# Side-Chain Substitutions in a Helical Minibinder against an IS200-like Transposase Domain

The target is the transposase IS200-like domain-containing protein from Cyanophyceae, shown here as a sequence that may be one domain of it.

Target sequence: MKYNPDIHNRQSIRLRGYDYSQPGAYFVTICIYHKQCLLGEIKDQTVMLNCYGEVVKFNWFNLTRVYPLIQLDSFVIMPNHIHGIIILTDHSHTLSKVVQGFKTFSSRRINQLRSLSKVPVWQRGYYEHIIRDENALQKIREYIVNNPYNWNQDEMHPSHQFPISQNITTPLGRASAVNETSPPEF

Starting binder sequence: MSAKLLAAYFSTGDPKMAEILREEAKDFLAEVKAKREKDPDSEILTRQIEFYEEMIKEFEKMIKQ

Co-folded model of the target and the binder:
């Protein structure tokens, strides 16, 4: 079932104890290993992707061909992480399988390009957040679009050289994220 | 967006990027072909194969410039 804000908002109780294999919209953040700025740089509030970033962009775009029953919404590639919205339209794929597939394809190509093997590209795990209504969806879309403009204040920025506490959470709950910038309140 | 337009979009201005993405498209093509072996009458998988074959051809044109 596609995410439908009118139905999900009307029946918000059904989102308690949410099963991440259920149809719905999911906000994800996937970070580069050790927060290395592997994918590019920010110049004049615009992301300038290098070849690794372009591989990531291509692989994200192709997710719907590997997983035909998902849909993709807003997405951004930052120098050391990505944010995106994945919509599960049925129960055939779990969110974790889709994210793992993305990591597997992109990391293989990136490691080939840098002539490395067994060196992680991505941090283990990822941040995920269930989008429960249309207002939250619009706020998350705006957060994604504005991410490059807010890079200097981003907790993932290299100038913030110490890990941020794992106890920082979004108002919409904790996720499996590790040392990542929390999404805004939605 | 067509395979031709997407190939131009991702590789614009850099034959080296086109070469990288040609190899990536070949990997996706191999994956889709393997799936079609198990479902040979699938129109969806057949269209995906055609998509990647067209995209690879467009990348090859860009590499030869």

The structures below are computed, and every change in binding is a prediction rather than a measurement.

## Met55→Tyr

Met55 lies in helix 3 of the binder, where it packed against the target's Phe58. The substitution exchanged a flexible, unbranched side chain for a bulkier aromatic one carrying a hydroxyl group. What Met55→Tyr produced, where the target is concerned, was far weaker predicted binding. The model found no reliable placement for the variant, so its contacts cannot be read. One inference is that the larger, stiffer ring did not fit the space beside Phe58. The starting design remained the parent.

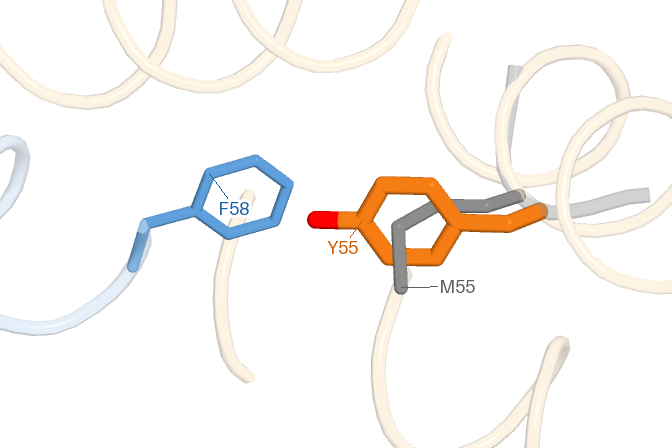
Met55→Tyr near the target's Phe58, with the variant laid onto the earlier design's pose; the old side chain is gray, the new one orange and the target's residues blue. The close-ups each come from a single predicted structure, whose polar contacts are dashed; some don't hold up in repeat predictions, and the text doesn't count them.

## Tyr9→Phe/Phe28→Ala

Two substitutions were combined here. Tyr9, in helix 1, packed on the target's Lys57. Phe28, in helix 2, lay across the target's Phe58, Asn59, Asn62, Val66 and Phe105. Against the target, the Tyr9→Phe/Phe28→Ala variant was predicted to perform far worse than the parent, which was kept. No dependable pose emerged. Alanine is much too small to replace the broad contact of a phenylalanine, which may account for much of the loss, but the pairing leaves the two effects unseparated.

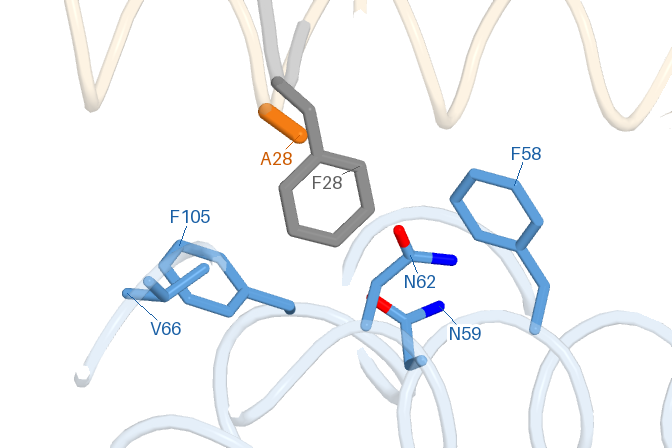
Phe28→Ala, with the target's Phe58, Asn59, Asn62, Val66 and Phe105.

## Glu23→Tyr

Glu23 sits in helix 2, and its backbone, not its side chain, hydrogen-bonded to the target's Arg109. The substitution replaced a negatively charged side chain with a large aromatic one. Examined against the target, Glu23→Tyr drew a clear predicted call: it greatly reduces binding. The parent stood. The variant could not be placed with confidence. Since any residue but proline can offer a similar backbone bond, the likelier trouble is the added bulk or the loss of negative charge near an arginine.

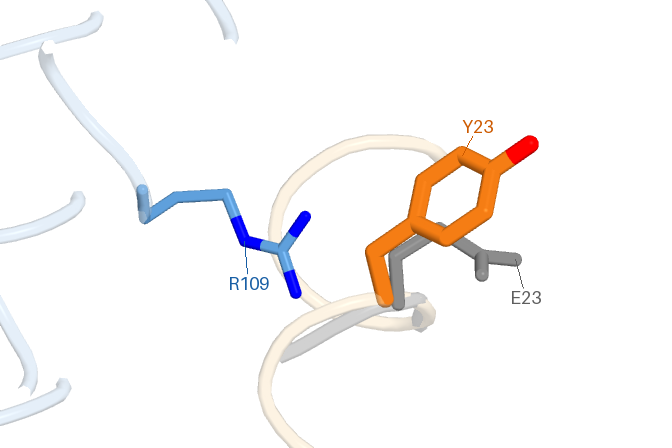
Glu23→Tyr beside the target's Arg109, with the variant laid onto the earlier design's pose.

## Phe28→Tyr

Position 28 was revisited alone. The parent's Phe28 packed on the target's Phe58, Asn59, Asn62, Val66 and Phe105, and tyrosine adds a hydroxyl group to the same ring. What Phe28→Tyr produced, where the target is concerned, was tighter predicted binding. Tyr28 kept all five packing contacts and gained a hydrogen bond to Asn59. The probable reason is that the surface here is mixed, with greasy residues beside a polar asparagine, and tyrosine can serve both. Tyr28 was carried forward into the new parent.

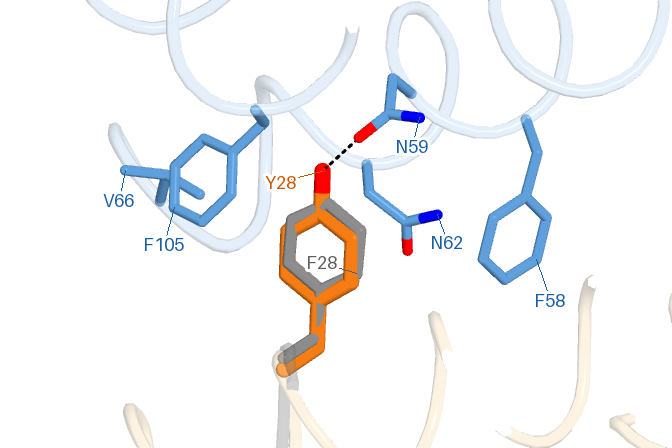
Phe28→Tyr, with the target's Phe58, Asn59, Asn62, Val66 and Phe105.

## Lys16→Glu

Lys16, in helix 2, made no steady contact with the target. The substitution reversed its charge. Against the target, the Lys16→Glu variant was predicted to perform about on par with the parent, which was retained. Glu16 made no steady contact either. A side chain this remote from the interface would be expected to have little influence, even when its charge is reversed.

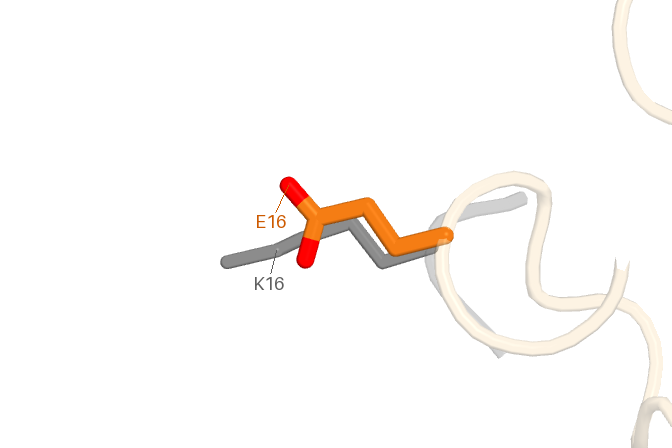
Lys16→Glu, with no target residue close enough to be drawn.

## Met17→Leu

Met17, in helix 2, packed on the target's Cys51 and Glu54. Leucine is also hydrophobic, but branched and shorter. Examined against the target, Met17→Leu received an unambiguous predicted call: it greatly reduces binding. The parent was unchanged. The variant had no trustworthy pose, and so mild a substitution offers no obvious chemical explanation for so large a drop.

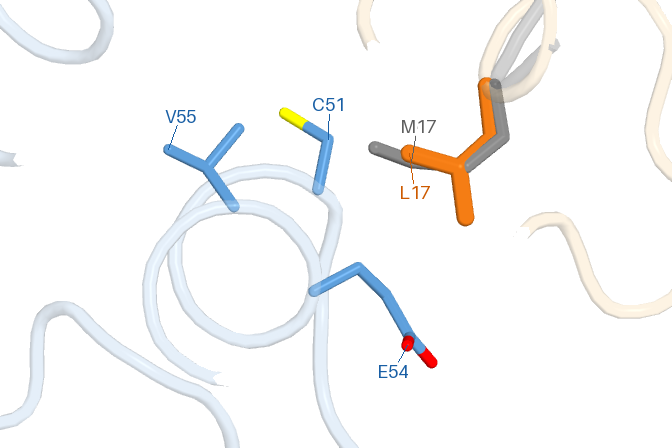
Met17→Leu near the target's Cys51, Glu54 and Val55, with the variant laid onto the earlier design's pose.

## Glu31→Met/Gln48→Asn

This variant paired a substitution in helix 2 with one in helix 3. Glu31 packed on the target's Phe105, and Gln48 packed on the target's Arg65. What Glu31→Met/Gln48→Asn produced, where the target is concerned, was tighter predicted binding. Met31 touched Val66 as well as Phe105, while the side chain of Asn48 kept its packing on Arg65 and added a hydrogen bond to that residue's backbone. Methionine plausibly suits a hydrophobic patch better than a charged glutamate does, but the gain belongs to the pair. Both substitutions joined Tyr28 in the new parent.

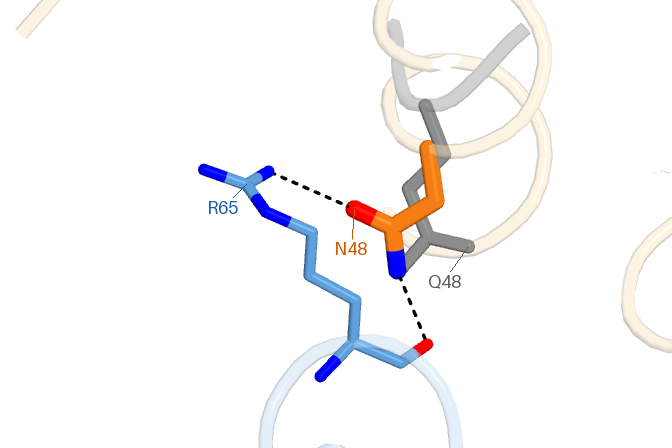
Gln48→Asn beside the target's Arg65.

## Phe10→Met/Phe59→Arg

Phe10, in helix 1, packed on the target's Lys57, Phe58 and Phe61. Phe59, in helix 3, made only slight contact with Phe58. Against the target, the Phe10→Met/Phe59→Arg variant was predicted to perform far worse than the parent, which was kept. No credible pose was obtained. The variant lost two aromatic rings near an aromatic part of the target and gained a positive charge, a likely source of trouble, though neither substitution can be blamed separately.

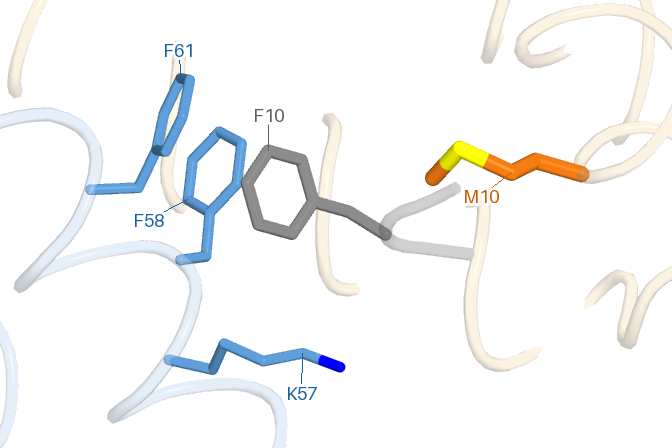
Phe10→Met near the target's Lys57, Phe58 and Phe61, with the variant laid onto the earlier design's pose.

## Ile20→Trp/Glu24→Leu

Both positions lie in helix 2. Ile20 packed on the target's Arg109 and Leu113, and Glu24 packed on Phe58 and Arg109 while forming a salt bridge with Arg109. Examined together against the target, Ile20→Trp/Glu24→Leu earned this predicted call: binding is greatly reduced. The parent remained in place. Trp20 contacted Cys51 and Leu113 but no longer Arg109. Leu24 still packed on Phe58 and Arg109, without the salt bridge. Losing that charge pairing probably mattered, although the tryptophan may have contributed.

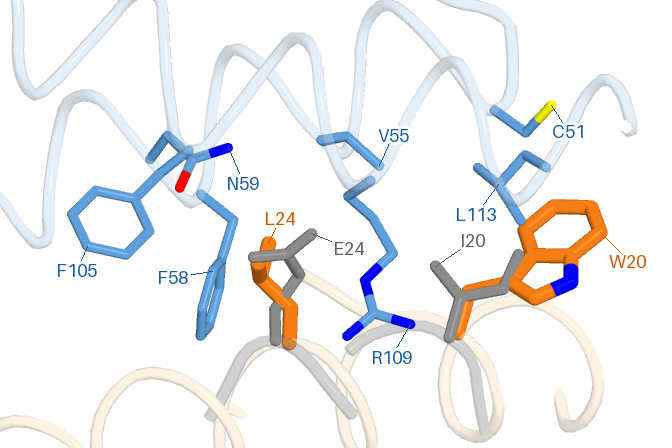
Ile20→Trp and Glu24→Leu, with the target's Cys51, Val55, Phe58, Asn59, Phe105, Arg109 and Leu113.

## Met17→Leu in the Later Parent

The same substitution was made again, now in a parent carrying Tyr28, Met31 and Asn48. Met17 still packed on the target's Cys51 and Glu54. What Met17→Leu produced, where the target is concerned, was nearly unaltered predicted binding, and the parent was retained. Leu17 packed on Glu54 but not Cys51, while the binder's Tyr9 gained a hydrogen bond to Lys57. That new bond may have offset the lost contact. The contacts do not explain why the two parents responded so differently.

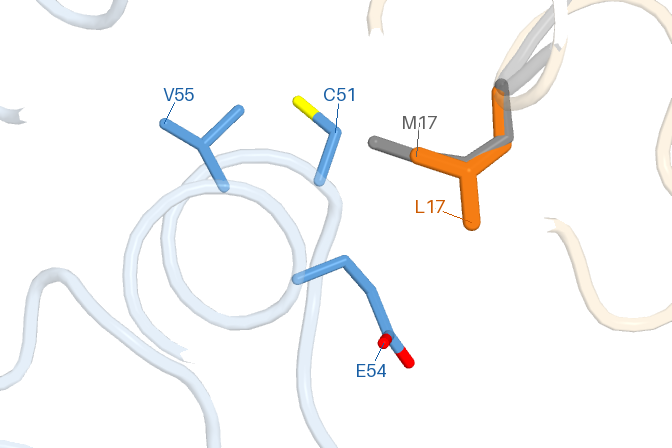
Met17→Leu in the later parent, with the target's Cys51, Glu54 and Val55.

## Tyr28→His

Tyr28 packed on the target's Phe58, Asn59, Asn62, Val66 and Phe105, and hydrogen-bonded to both the side chain and the backbone of Asn59. Histidine is a smaller, more polar aromatic. Against the target, the Tyr28→His variant was predicted to perform better than the parent. His28 kept one hydrogen bond to Asn59 and all the packing except that on Asn62. Glu24 gained packing on Asn59, but Asp27 lost a salt bridge with Arg108, Met31 its contact with Val66, and Tyr52 a hydrogen bond to Asn62. This tally does not explain the gain; a compact polar ring may simply fit better. His28 replaced Tyr28 in the parent.

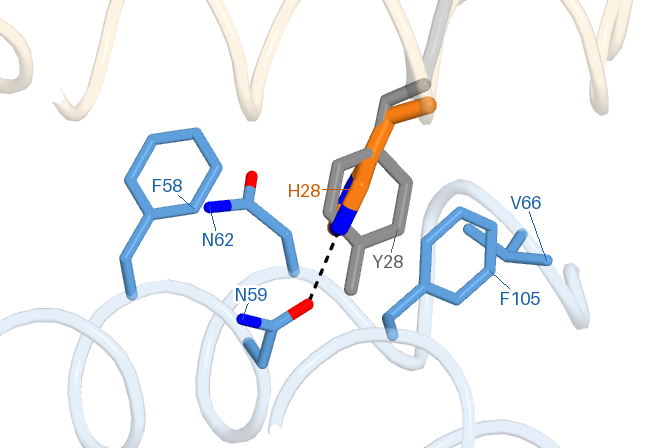
Tyr28→His, with the target's Phe58, Asn59, Asn62, Val66 and Phe105.

## Lys35→Leu

Lys35, in helix 2, packed on the target's Val66. The substitution removed its positive charge. Examined against the target, Lys35→Leu drew a neutral predicted call: it does almost nothing to binding. The parent stayed. Leu35 packed on Val66 as before. Asn48 and Tyr52 gained hydrogen bonds to Arg65 and Asn62, while His28 lost its packing on Asn59 and Val66. The hydrocarbon part of lysine probably already supplied what leucine offers here.

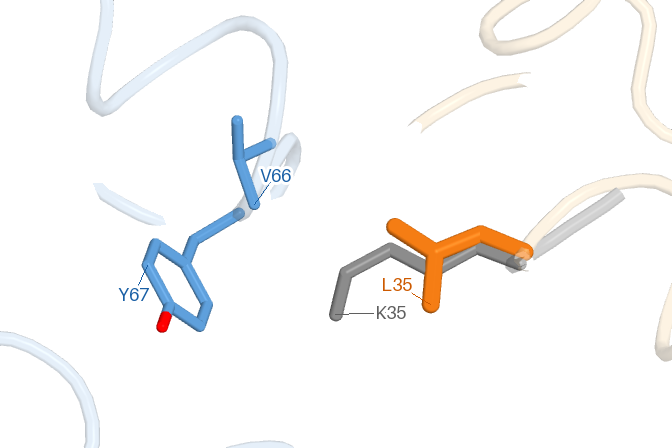
Lys35→Leu, with the target's Val66 and Tyr67.

## Leu6→Pro

Leu6, in helix 1, only grazed the target's Arg65. What Leu6→Pro produced, where the target is concerned, was weaker predicted binding, and the parent was kept. Pro6 made no steady contact, and its neighbors shifted: Ala8 reached Phe61, Tyr9 exchanged Lys57 for Phe58 and the backbone of Phe61, and Phe10 lost Lys57 and Phe58. Proline fits poorly within helices, so a disturbance of helix 1 is the likely cause, more than the loss of one faint contact.

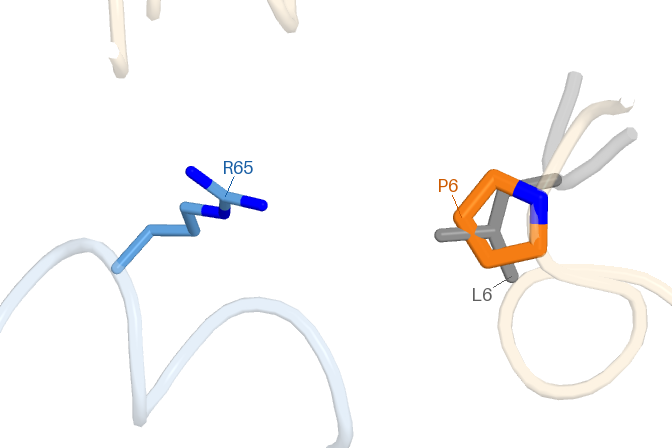
Leu6→Pro near the target's Arg65.

## Met17→Glu

Met17 packed on the target's Cys51 and Glu54, and this substitution put a negative charge in its place. Against the target, the Met17→Glu variant was predicted to perform far worse than the parent, which stood. The variant had no convincing pose. Repulsion between the new glutamate and the target's Glu54 is a reasonable inference.

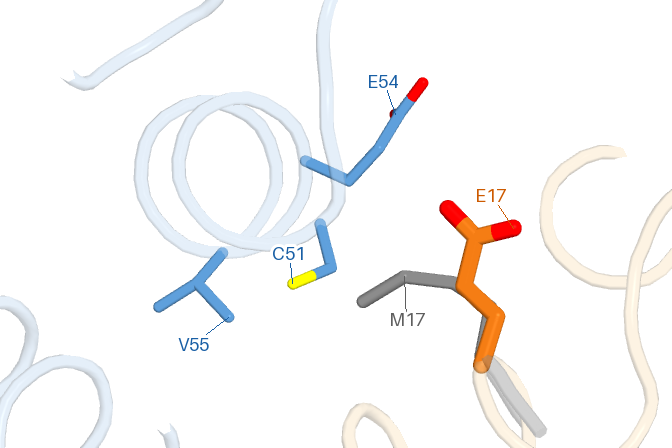
Met17→Glu near the target's Cys51, Glu54 and Val55, with the variant laid onto the earlier design's pose.

## Ile20→Gln

Ile20 packed on the target's Arg109 and Leu113. Glutamine is longer and polar. Examined against the target, Ile20→Gln met with a firm predicted call: it greatly reduces binding. The parent was unchanged. Again the placement was too uncertain to interpret. A polar side chain is probably a poor partner for Leu113.

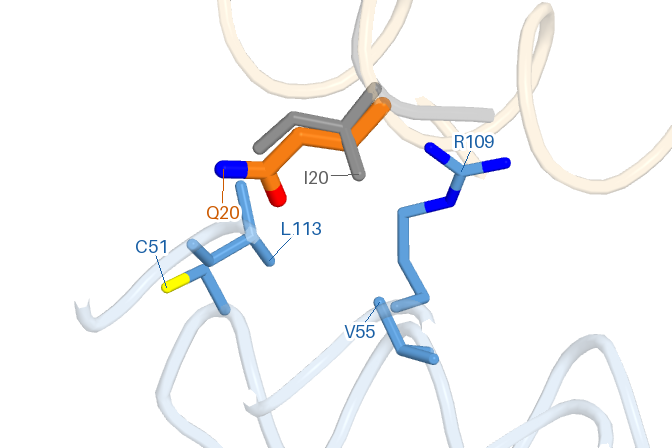
Ile20→Gln near the target's Cys51, Val55, Arg109 and Leu113, with the variant laid onto the earlier design's pose.

## Tyr52→Asp

Tyr52, in helix 3, packed on the target's Asn62 and Arg65. Aspartate offered a negative charge in place of the ring. What Tyr52→Asp produced, where the target is concerned, was weaker predicted binding, and the parent was retained. Asp52 packed on Arg65 and formed a salt bridge with it, but lost Asn62. Elsewhere Leu6 gained Phe61, Ala25 gained Phe58, and His28 gained a hydrogen bond to Asn62 while losing its packing on Phe58 and Asn59. The salt bridge apparently did not repay the loss of the broad aromatic surface.

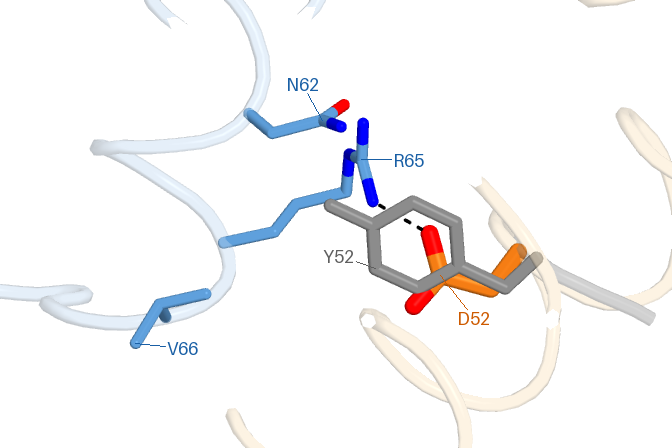
Tyr52→Asp, with the target's Asn62, Arg65 and Val66.

## Glu24→Tyr/Phe51→Trp

Glu24, in helix 2, packed on the target's Phe58, Asn59 and Arg109, hydrogen-bonded to Asn59 and formed a salt bridge with Arg109. Phe51, in helix 3, packed on Arg65. Against the target, the Glu24→Tyr/Phe51→Trp variant was predicted to perform far worse than the parent. Its pose was not reliable. Tyrosine cannot supply glutamate's negative charge opposite Arg109, a likely weakness, but the share due to tryptophan is unknown.

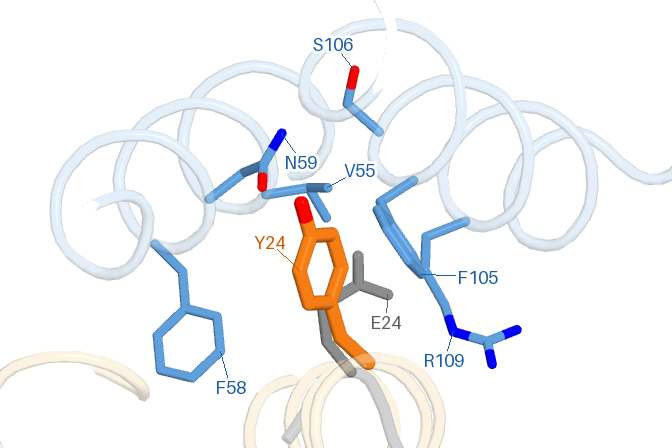
Glu24→Tyr, with the target's Val55, Phe58, Asn59, Phe105, Ser106 and Arg109.

## The Final Design

The best design was therefore the parent carrying Phe28→His, Glu31→Met and Gln48→Asn, with predicted binding far better than that of the starting design.

Final binder sequence: MSAKLLAAYFSTGDPKMAEILREEAKDHLAMVKAKREKDPDSEILTRNIEFYEEMIKEFEKMIKQ

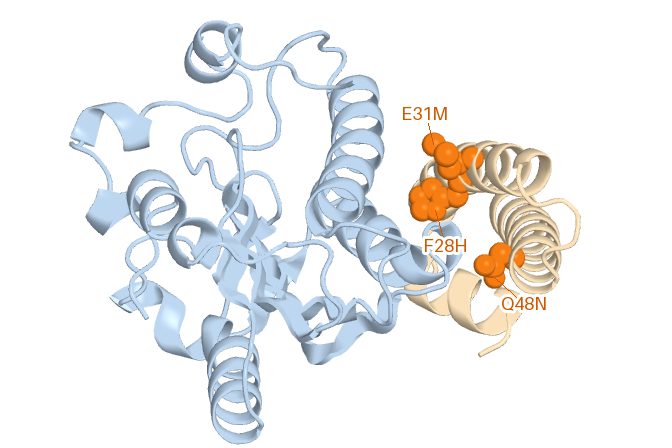
The whole final complex, with the target in pale blue, the binder in pale orange and the side chains that differ from the start as orange spheres.

## What This Target Wants from a Binder

The predictions favor a binder whose helix 2 lies along the target's helical surface, supported by helices 1 and 3. Position 28 gave the clearest lesson: an aromatic ring that can also hydrogen-bond to Asn59 was preferred, with tyrosine ahead of phenylalanine and histidine ahead of tyrosine.

Position 20 calls for a hydrophobic side chain against Leu113, and glutamine there was strongly disfavored. Position 17 should be uncharged and hydrophobic; methionine was the safer choice, since leucine was tolerated in only one of two parents. At position 24, a glutamate facing Arg109 appears valuable, though both replacements were tested alongside other substitutions. Position 23 did not accept tyrosine.

In helix 3, the predictions favor methionine over tyrosine at position 55 and tyrosine over aspartate at position 52. Met31 and Asn48 are favored as a pair, their separate shares unknown. Phe10 probably merits keeping, on evidence that is likewise shared. Position 35 needs only a side chain with enough hydrocarbon to cover Val66, and position 16 appears free to vary.

What to avoid, on these predictions, is negative charge near Glu54, proline at position 6 of helix 1, and the exchange of broad aromatic contact for a single charged one beside Arg65.